# Fitting a minibinder to a Stenotrophomonas fimbrial adhesion protein

The site on this fimbrial-type adhesion domain-containing protein from Stenotrophomonas poses a mixed chemical problem. Its strands offer backbone hydrogen bonds, while nonpolar valines and prolines lie among charged and polar side chains. A 65-residue minibinder has to accommodate them all. Every structure and outcome here comes from comparing computed models, not from measurement.

Target sequence: MHRSTVVLMLALATANVQAQDSQPFSVSGEILPGACRVSFPDVDLGSHSATLFTGSFGTPYVDFNGTVSDCDPLVTRVAMTFDGSADADNAQLFQGVKGVGIELVRVVGSTPVPIPPGSRTQYVTAAGSYPFRARFLQSAASVGAGRVTRPITVSLSYN

Starting binder: MKFLVITIVIMPDGSEEEIIFRLEYPDETGMTAKDVLQSVMDAQKRFYKNHPGVEVKVKVRREPN

The two are predicted to dock like this:
Amino acid sequence: MHRSTVVLMLALATANVQAQDSQPFSVSGEILPGACRVSFPDVDLGSHSATLFTGSFGTPYVDFNGTVSDCDPLVTRVAMTFDGSADADNAQLFQGVKGVGIELVRVVGSTPVPIPPGSRTQYVTAAGSYPFRARFLQSAASVGAGRVTRPITVSLSYN
Amino acid sequence: MKFLVITIVIMPDGSEEEIIFRLEYPDETGMTAKDVLQSVMDAQKRFYKNHPGVEVKVKVRREPN
């Protein structure tokens, strides 16, 4: 009995069969930089007679500050976006009553800078107290009367 | 029609403040970027008429619908 042919038979028995039941999948996510806290006071522009609005009248400015604090250490700069409804007669003012909008202004040093609805500021140092002003500003020749409470949403963007 | 507006306020000391916002107009108005530029420039001139040494640059781009 000679068994030499058995070795040749085993050497040819290997076949490479690749399974086709594997499937790649993706894992995704995002590591965000930290955040800051932003705080703005409620601002009362006061009561004003409609009879003052004779053409191009604006009420006195009311000063206030927005505060950015409690920033993650990785956050060094922020931009602020101010969202709210626009005035029907002047889209660069926030909505007030008929013919009267709300003017929002950022004060940079001694220079006022208007903040229209939906404005995004440039990036500023993340932590700080930032001066603003607001007033009623006439936007049309004919004005209505009414109580105004308008939300303005401040959102932060990080670099 | 949507327009991206970039205003750059150049202060008397030469520092700059940039504000970016969008304006939207009904399509039937036929507004162009040139019309929006002029409207924003006129508003800036009125706002700064009593602030000597302030300069303003305005850029306007029409955005895709």
């Amino acid at each position: 009995m000679h068994r030499s042919t058995v070795v040749l038979m085993l050497a040819l028995a290997t076949a490479n069969v690749q399974a086709q039941d594997s499937q790649p999948f993706s894992v995704s996510g995002e590591i965000l930089p930290g955040a800051c806290r932003v705080s703005f006071p409620d601002v009362d522009l006061g009561s004003h007679s409609a009879t003052l609005f004779t053409g191009s009248f604006g009420t006195p400015y009311v000063d206030f500050n927005g505060t950015v604090s409690d920033c993650d250490p990785l956050v060094t700069r922020v931009a602020m976006t101010f969202d709210g409804s626009a005035d029907a007669d002047n889209a660069q003012l926030f909505q007030g009553v008929k013919g009267v909008g709300i003017e929002l202004v950022r004060v940079v040093g001694s220079t006022p800078v208007p903040i229209p609805p939906g404005s995004r500021t440039q990036y500023v140092t993340a932590a700080g107290s930032y001066p603003f002003r607001a007033r009623f500003l006439q936007s049309a020749a004919s004005v209505g009367a009414g109580r105004v409470t308008r939300p303005i949403t401040v959102s932060l963007s990080y670099n | 029609m949507k327009f991206l507006v970039i205003t750059i306020v150049i202060m008397p000391d030469g520092s700059e403040e940039e504000i970016i916002f969008r304006l939207e107009y009904p399509d039937e108005t036929g507004m162009t970027a040139k019309d929006v530029l002029q409207s924003v420039m006129d508003a800036q001139k009125r706002f700064y008429k009593n602030h000597p040494g302030v300069e303003v640059k305005v850029k306007v781009r029409r955005e895709p619908n």

Each round mutates the incumbent, the best binder design so far.

## Round 1: Phe47→Tyr

Would Phe47→Tyr give a better predicted binder?

Prediction: No, a far worse one. On the binder's helix, Phe47 rests against target Glu103, Val105, Pro112 and Pro114. With tyrosine, the binder cannot be placed reliably, perhaps because this patch has no room for a hydroxyl.

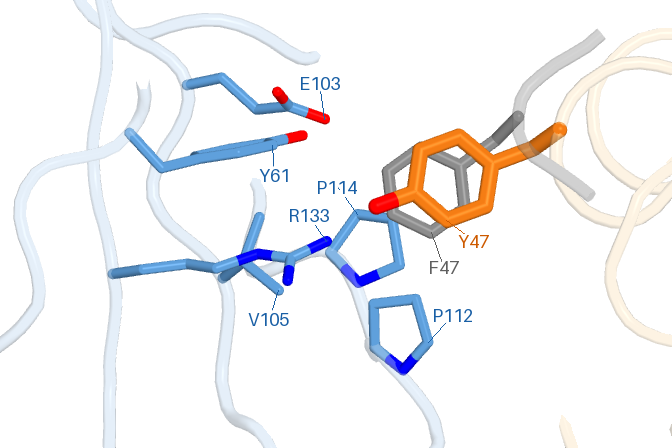
Phe47→Tyr, with the old side chain gray, the new one orange, and target Tyr61, Glu103, Val105, Pro112, Pro114 and Arg133 blue. Dashes in these pictures mark polar contacts in a single prediction; a bond that most other predictions lack is treated as absent in the text.

## Round 2: Ile20→Pro

Is Ile20→Pro an improvement on the incumbent?

Prediction: No, a step backward. This second-strand position keeps its backbone hydrogen bond with target Arg120 and adds packing there. However, binder Glu18 loses its backbone pairing with target Gln122, and binder Ile19 leaves target Thr121. Proline's ring probably distorts the strand.

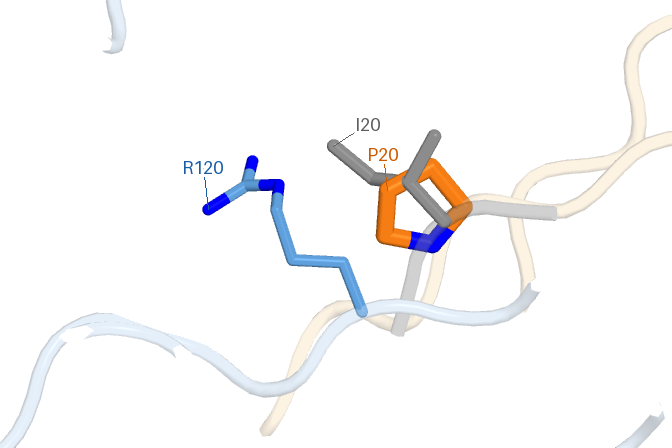
Ile20→Pro beside target Arg120.

## Round 3: Pro12→Ser

Is Pro12→Ser predicted to improve binding?

Prediction: Yes, an improvement, and it is carried forward. The loop proline only grazes target Thr111, and serine makes no lasting contact, so the contacts do not explain the gain.

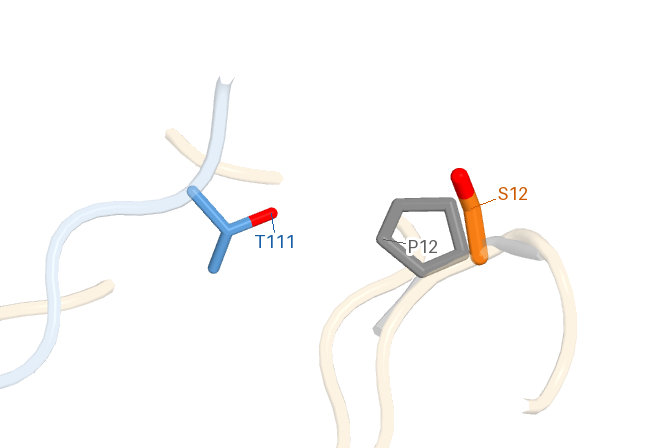
Pro12→Ser near target Thr111.

## Round 4: Tyr48→Arg

Would ordering Tyr48→Arg be expected to yield a better binder?

Prediction: No, a much worse one. Helix residue Tyr48 hydrogen-bonds to the backbone of target Pro112 and lies against both Pro112 and Pro114. Arginine holds no steady contact, suggesting that a flexible, charged chain cannot replace a flat ring on these prolines.

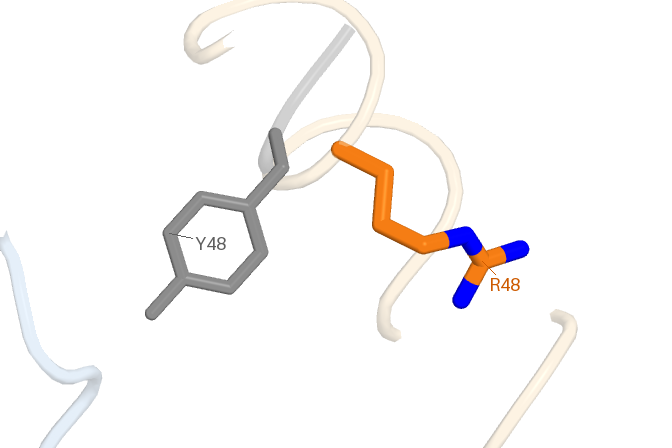
Tyr48→Arg, with the old binder laid onto the new pose and no target residue close enough to draw.

## Round 5: Phe21→Asn

Does Phe21→Asn improve on the incumbent?

Prediction: No, it is a large step backward. Both residues reach target Pro116 and Ser119 from the second strand, but binder Ile19 shifts from target Ile115 and Thr121 to Pro114 and Pro116, and binder Glu18 loses a hydrogen bond to target Gln122. A small amide probably covers the proline less well than an aromatic ring.

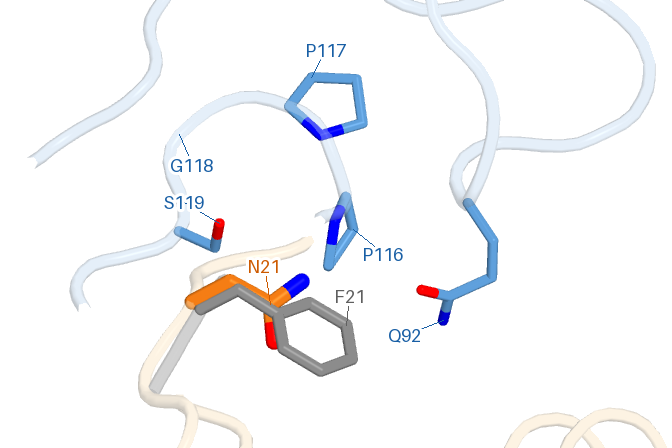
Phe21→Asn with target Gln92, Pro116 and Ser119.

## Round 6: Phe47→Gln

Is the Phe47→Gln variant predicted to bind better?

Prediction: No, far worse. No dependable bound arrangement emerges. As with tyrosine, added polarity at this helix position seems ill suited to target Val105, Pro112 and Pro114, and glutamine also gives up the ring.

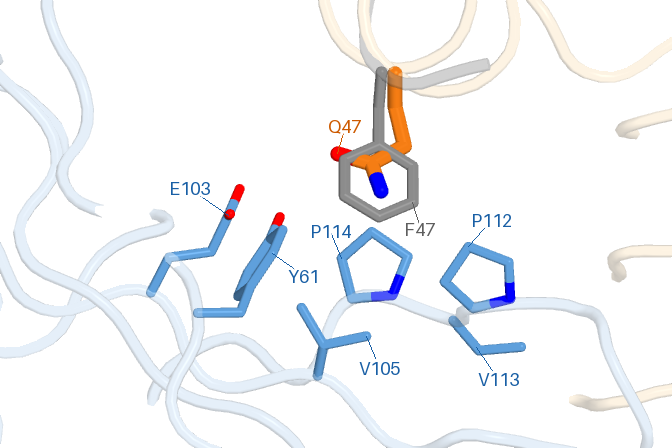
Phe47→Gln laid onto the earlier design's pose, near target Glu103, Val105, Pro112 and Pro114.

## Round 7: Phe21→Trp

Would Phe21→Trp make a better modelled binder?

Prediction: No, an equivalent one, so Phe21 stays. Tryptophan keeps target Pro116 and Ser119 and reaches Gln92, while binder Ile19 loses target Ile115 and binder Leu23 loses target Ala91. The larger ring appears tolerated, with gains and losses that may cancel.

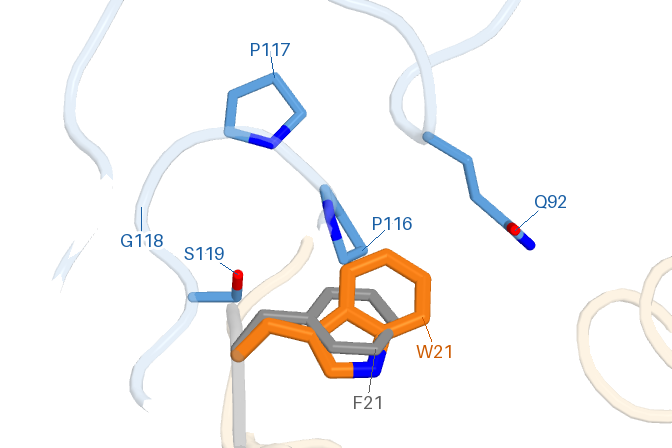
Phe21→Trp with target Gln92, Pro116 and Ser119.

## Round 8: Ile19→Thr and Phe47→Ala

Are Ile19→Thr and Phe47→Ala together an improvement?

Prediction: No, a major setback, leaving the binder's position uncertain. In the incumbent, strand residue Ile19 meets target Val113, Ile115 and Thr121, while Phe47 covers its valine and proline patch. Both mutations remove nonpolar surface, but their effects cannot be separated.

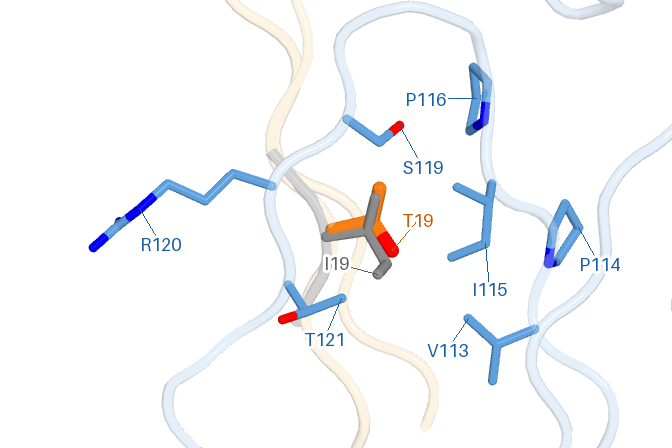
Ile19→Thr laid onto the earlier design's pose, near target Val113, Ile115 and Thr121.

## Round 9: Ala43→Phe

Is Ala43→Phe predicted to outdo the incumbent?

Prediction: Yes, an improvement, and the new incumbent. From the helix, alanine scarcely reaches target Gln92. Phenylalanine contacts target Asn90, Gln92, Leu93 and Pro114, and binder Phe47 gains target Val113. The ring apparently fills space that the methyl group leaves empty.

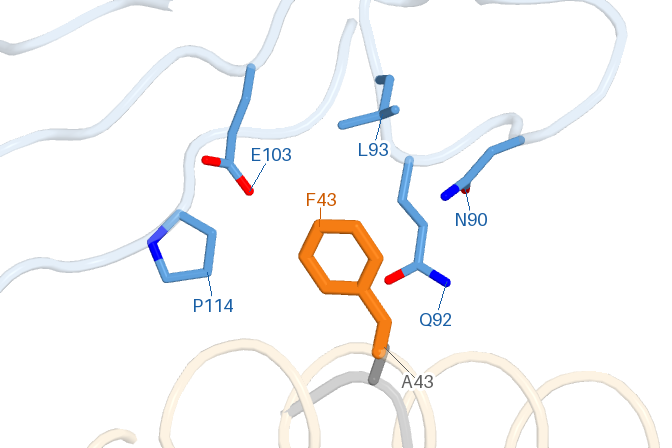
Ala43→Phe among target Asn90, Gln92, Leu93, Glu103 and Pro114.

## Round 10: Glu18→Ala

Would Glu18→Ala give a better predicted binder?

Prediction: No, a comparable one, and Glu18 remains. The hydrogen bonds from this strand position to target Gln122 survive. They use the backbone, which plausibly explains why shortening the side chain matters little.

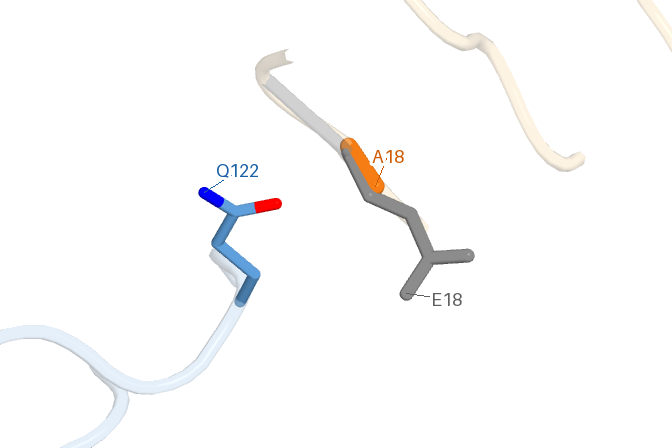
Glu18→Ala beside target Gln122.

## Round 11: Leu23→Tyr and Phe43→Leu

Does pairing Leu23→Tyr with Phe43→Leu improve the design?

Prediction: No, it falls far behind, with no trustworthy placement on the target. In the incumbent, strand residue Leu23 touches target Ala91 and Gln92, beside the area covered by binder Phe43. Tyrosine may crowd that loop, or leucine may underfill the ring's space; neither is tested alone.

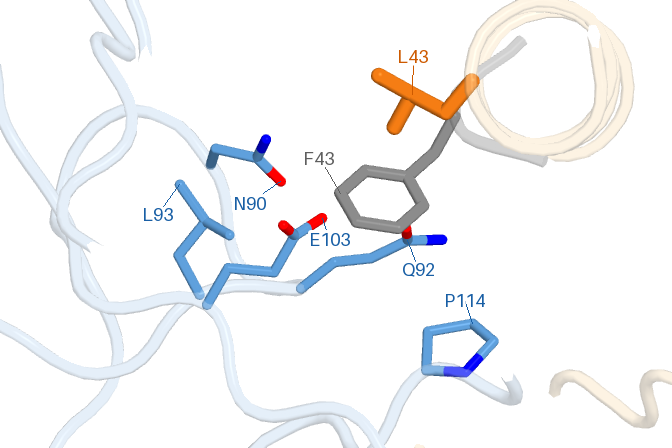
Phe43→Leu with target Asn90, Gln92, Leu93, Glu103 and Pro114.

## Round 12: Ile19→Trp

Is Ile19→Trp expected to strengthen binding?

Prediction: No, it is much worse. Tryptophan retains target Val113, Ile115, Ser119 and Thr121 and adds Phe82, Arg106 and Arg120. Yet binder Glu16 loses its hydrogen bond to target Gln122, and binder Glu17 loses packing against target Val113 and Gln122. The extra bulk may pry the strand away.

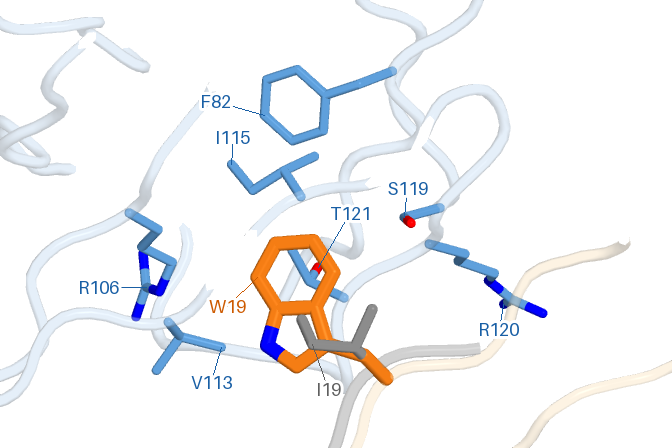
Ile19→Trp among target Phe82, Arg106, Val113, Ile115, Ser119, Arg120 and Thr121.

## Round 13: Ile19→Glu

Would ordering Ile19→Glu yield a better predicted binder?

Prediction: No, a worse one. Glutamate keeps target Val113, forms a salt bridge with Arg106 and hydrogen-bonds to Ser119 and Thr121, but loses Ile115. The polar bonds probably do not repay the lost packing and the cost of stripping water from a charge.

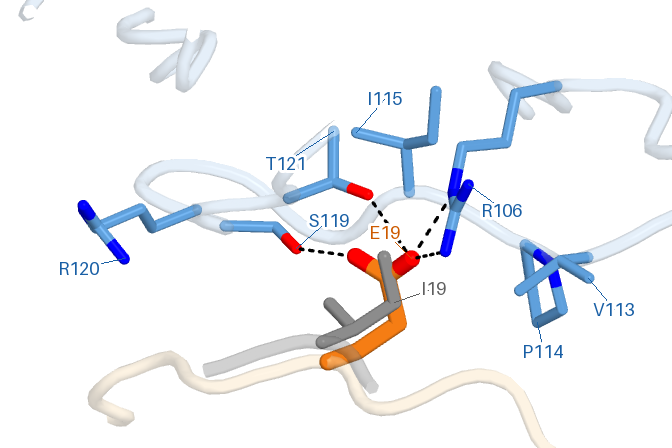
Ile19→Glu with target Arg106, Val113, Ile115, Ser119 and Thr121.

## Round 14: Glu17→Val and His51→Tyr

Is Glu17→Val with His51→Tyr an improvement?

Prediction: Yes, an improvement, and both are carried forward. On the strand, valine trades a salt bridge with target Arg106 for packing against it, keeps target Val108 and Val113, and gives up Gln122. Binder Glu16 and Glu18 also lose their bonds to that glutamine, and Glu18 bonds to target Thr121 instead. In the loop, Tyr51 meets target Pro112 as histidine does. Valine's preference for strands or tyrosine's broader ring could help, but neither can be credited alone.

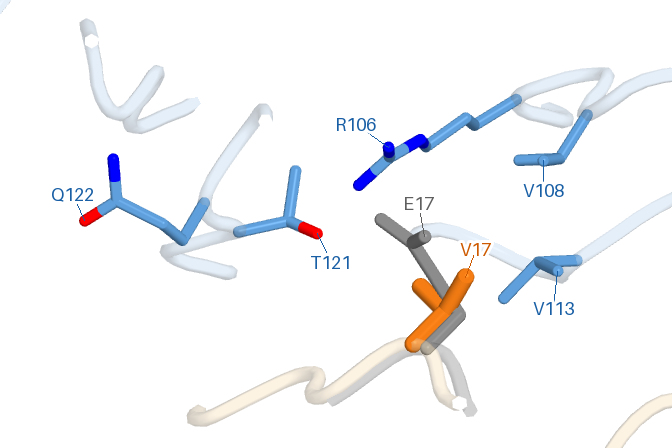
Glu17→Val with target Arg106, Val108, Val113, Thr121 and Gln122.

## Round 15: Phe47→Arg

Is Phe47→Arg predicted to improve on the incumbent?

Prediction: No, a large step backward. Arginine forms a salt bridge with target Glu103 and keeps Pro112 and Pro114, but loses Val105 and Val113. Binder Phe43 and Tyr48 both lose target Pro114. The charge pair seems a poor exchange for the helix's nonpolar fit.

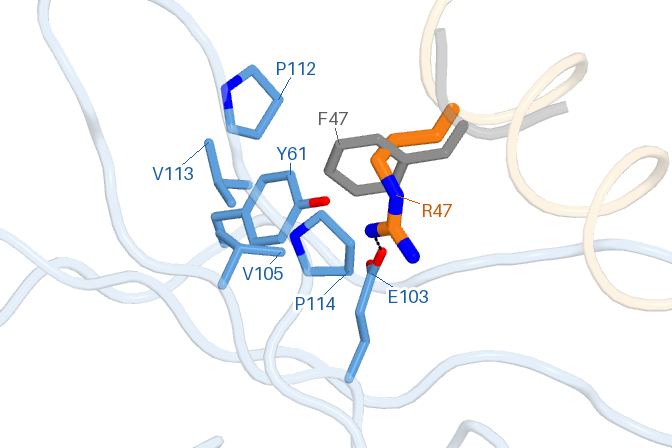
Phe47→Arg with target Glu103, Val105, Pro112, Val113 and Pro114.

## Round 16: Phe21→Tyr and Phe47→Leu

Would Phe21→Tyr plus Phe47→Leu be expected to bind better?

Prediction: No, far worse. Tyr21 preserves contact with target Pro116 and Ser119, whereas Leu47 retains only target Pro112 and Pro114. Binder Val17 loses target Val108 and binder Tyr48 loses target Pro114, though binder Tyr51 gains target Thr111. Leucine's reduced coverage is a plausible cause, but the new hydroxyl may contribute.

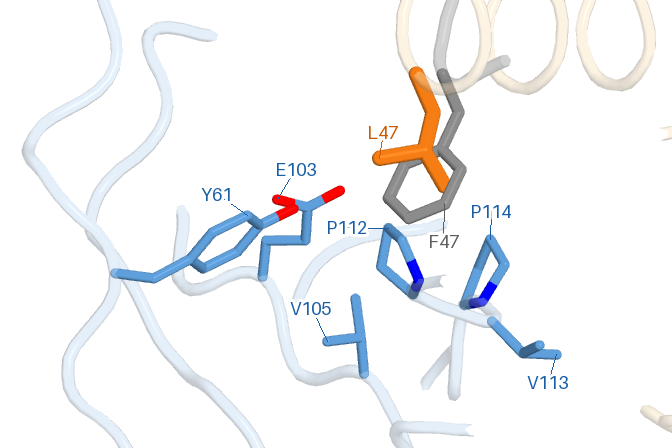
Phe47→Leu with target Glu103, Val105, Pro112, Val113 and Pro114.

## Round 17: Val17→Arg and Phe43→Met

Do Val17→Arg and Phe43→Met improve on the incumbent?

Prediction: No, they are a major setback, and no reliable complex emerges. Arginine on the strand could repel target Arg106, while methionine on the helix lacks the ring that covers target Gln92, Leu93 and Pro114. Either or both may be responsible.

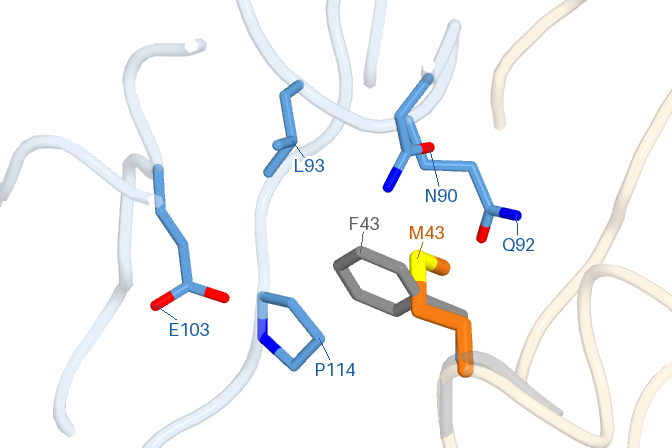
Phe43→Met laid onto the earlier design's pose, near target Gln92, Leu93 and Pro114.

## What this target wants

The best design is that of round 14. It carries Pro12→Ser, Glu17→Val, Ala43→Phe and His51→Tyr, has a confidently modelled interface, and is predicted to bind far better than the start.

Final binder: MKFLVITIVIMSDGSEVEIIFRLEYPDETGMTAKDVLQSVMDFQKRFYKNYPGVEVKVKVRREPN

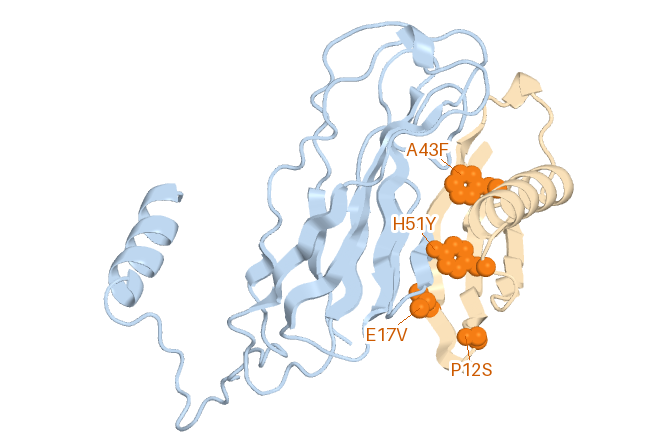
The final complex, with the target pale blue, the binder pale orange and the changed side chains as orange spheres.

The predictions favor an aromatic face on the binder's helix: Phe43 against target Gln92, Leu93 and Pro114, Phe47 over target Val105 and Pro112 through Pro114, and Tyr48 hydrogen-bonded to target Pro112. Every variant that replaces Phe47 fares far worse, even with tyrosine.

Along the binder's second strand, they favor backbone hydrogen bonds from positions 18 and 20, a medium-sized nonpolar side chain at 19, and an aromatic ring at 21. Position 18 tolerates alanine, Val17 and Tyr51 are supported only as a pair, and Ser12 helps without a steady contact.

They argue against proline at 20, tryptophan or glutamate at 19, asparagine at 21, and arginine at 47 or 48. At this site, a new salt bridge or additional contacts can leave predicted binding weaker when existing packing is lost.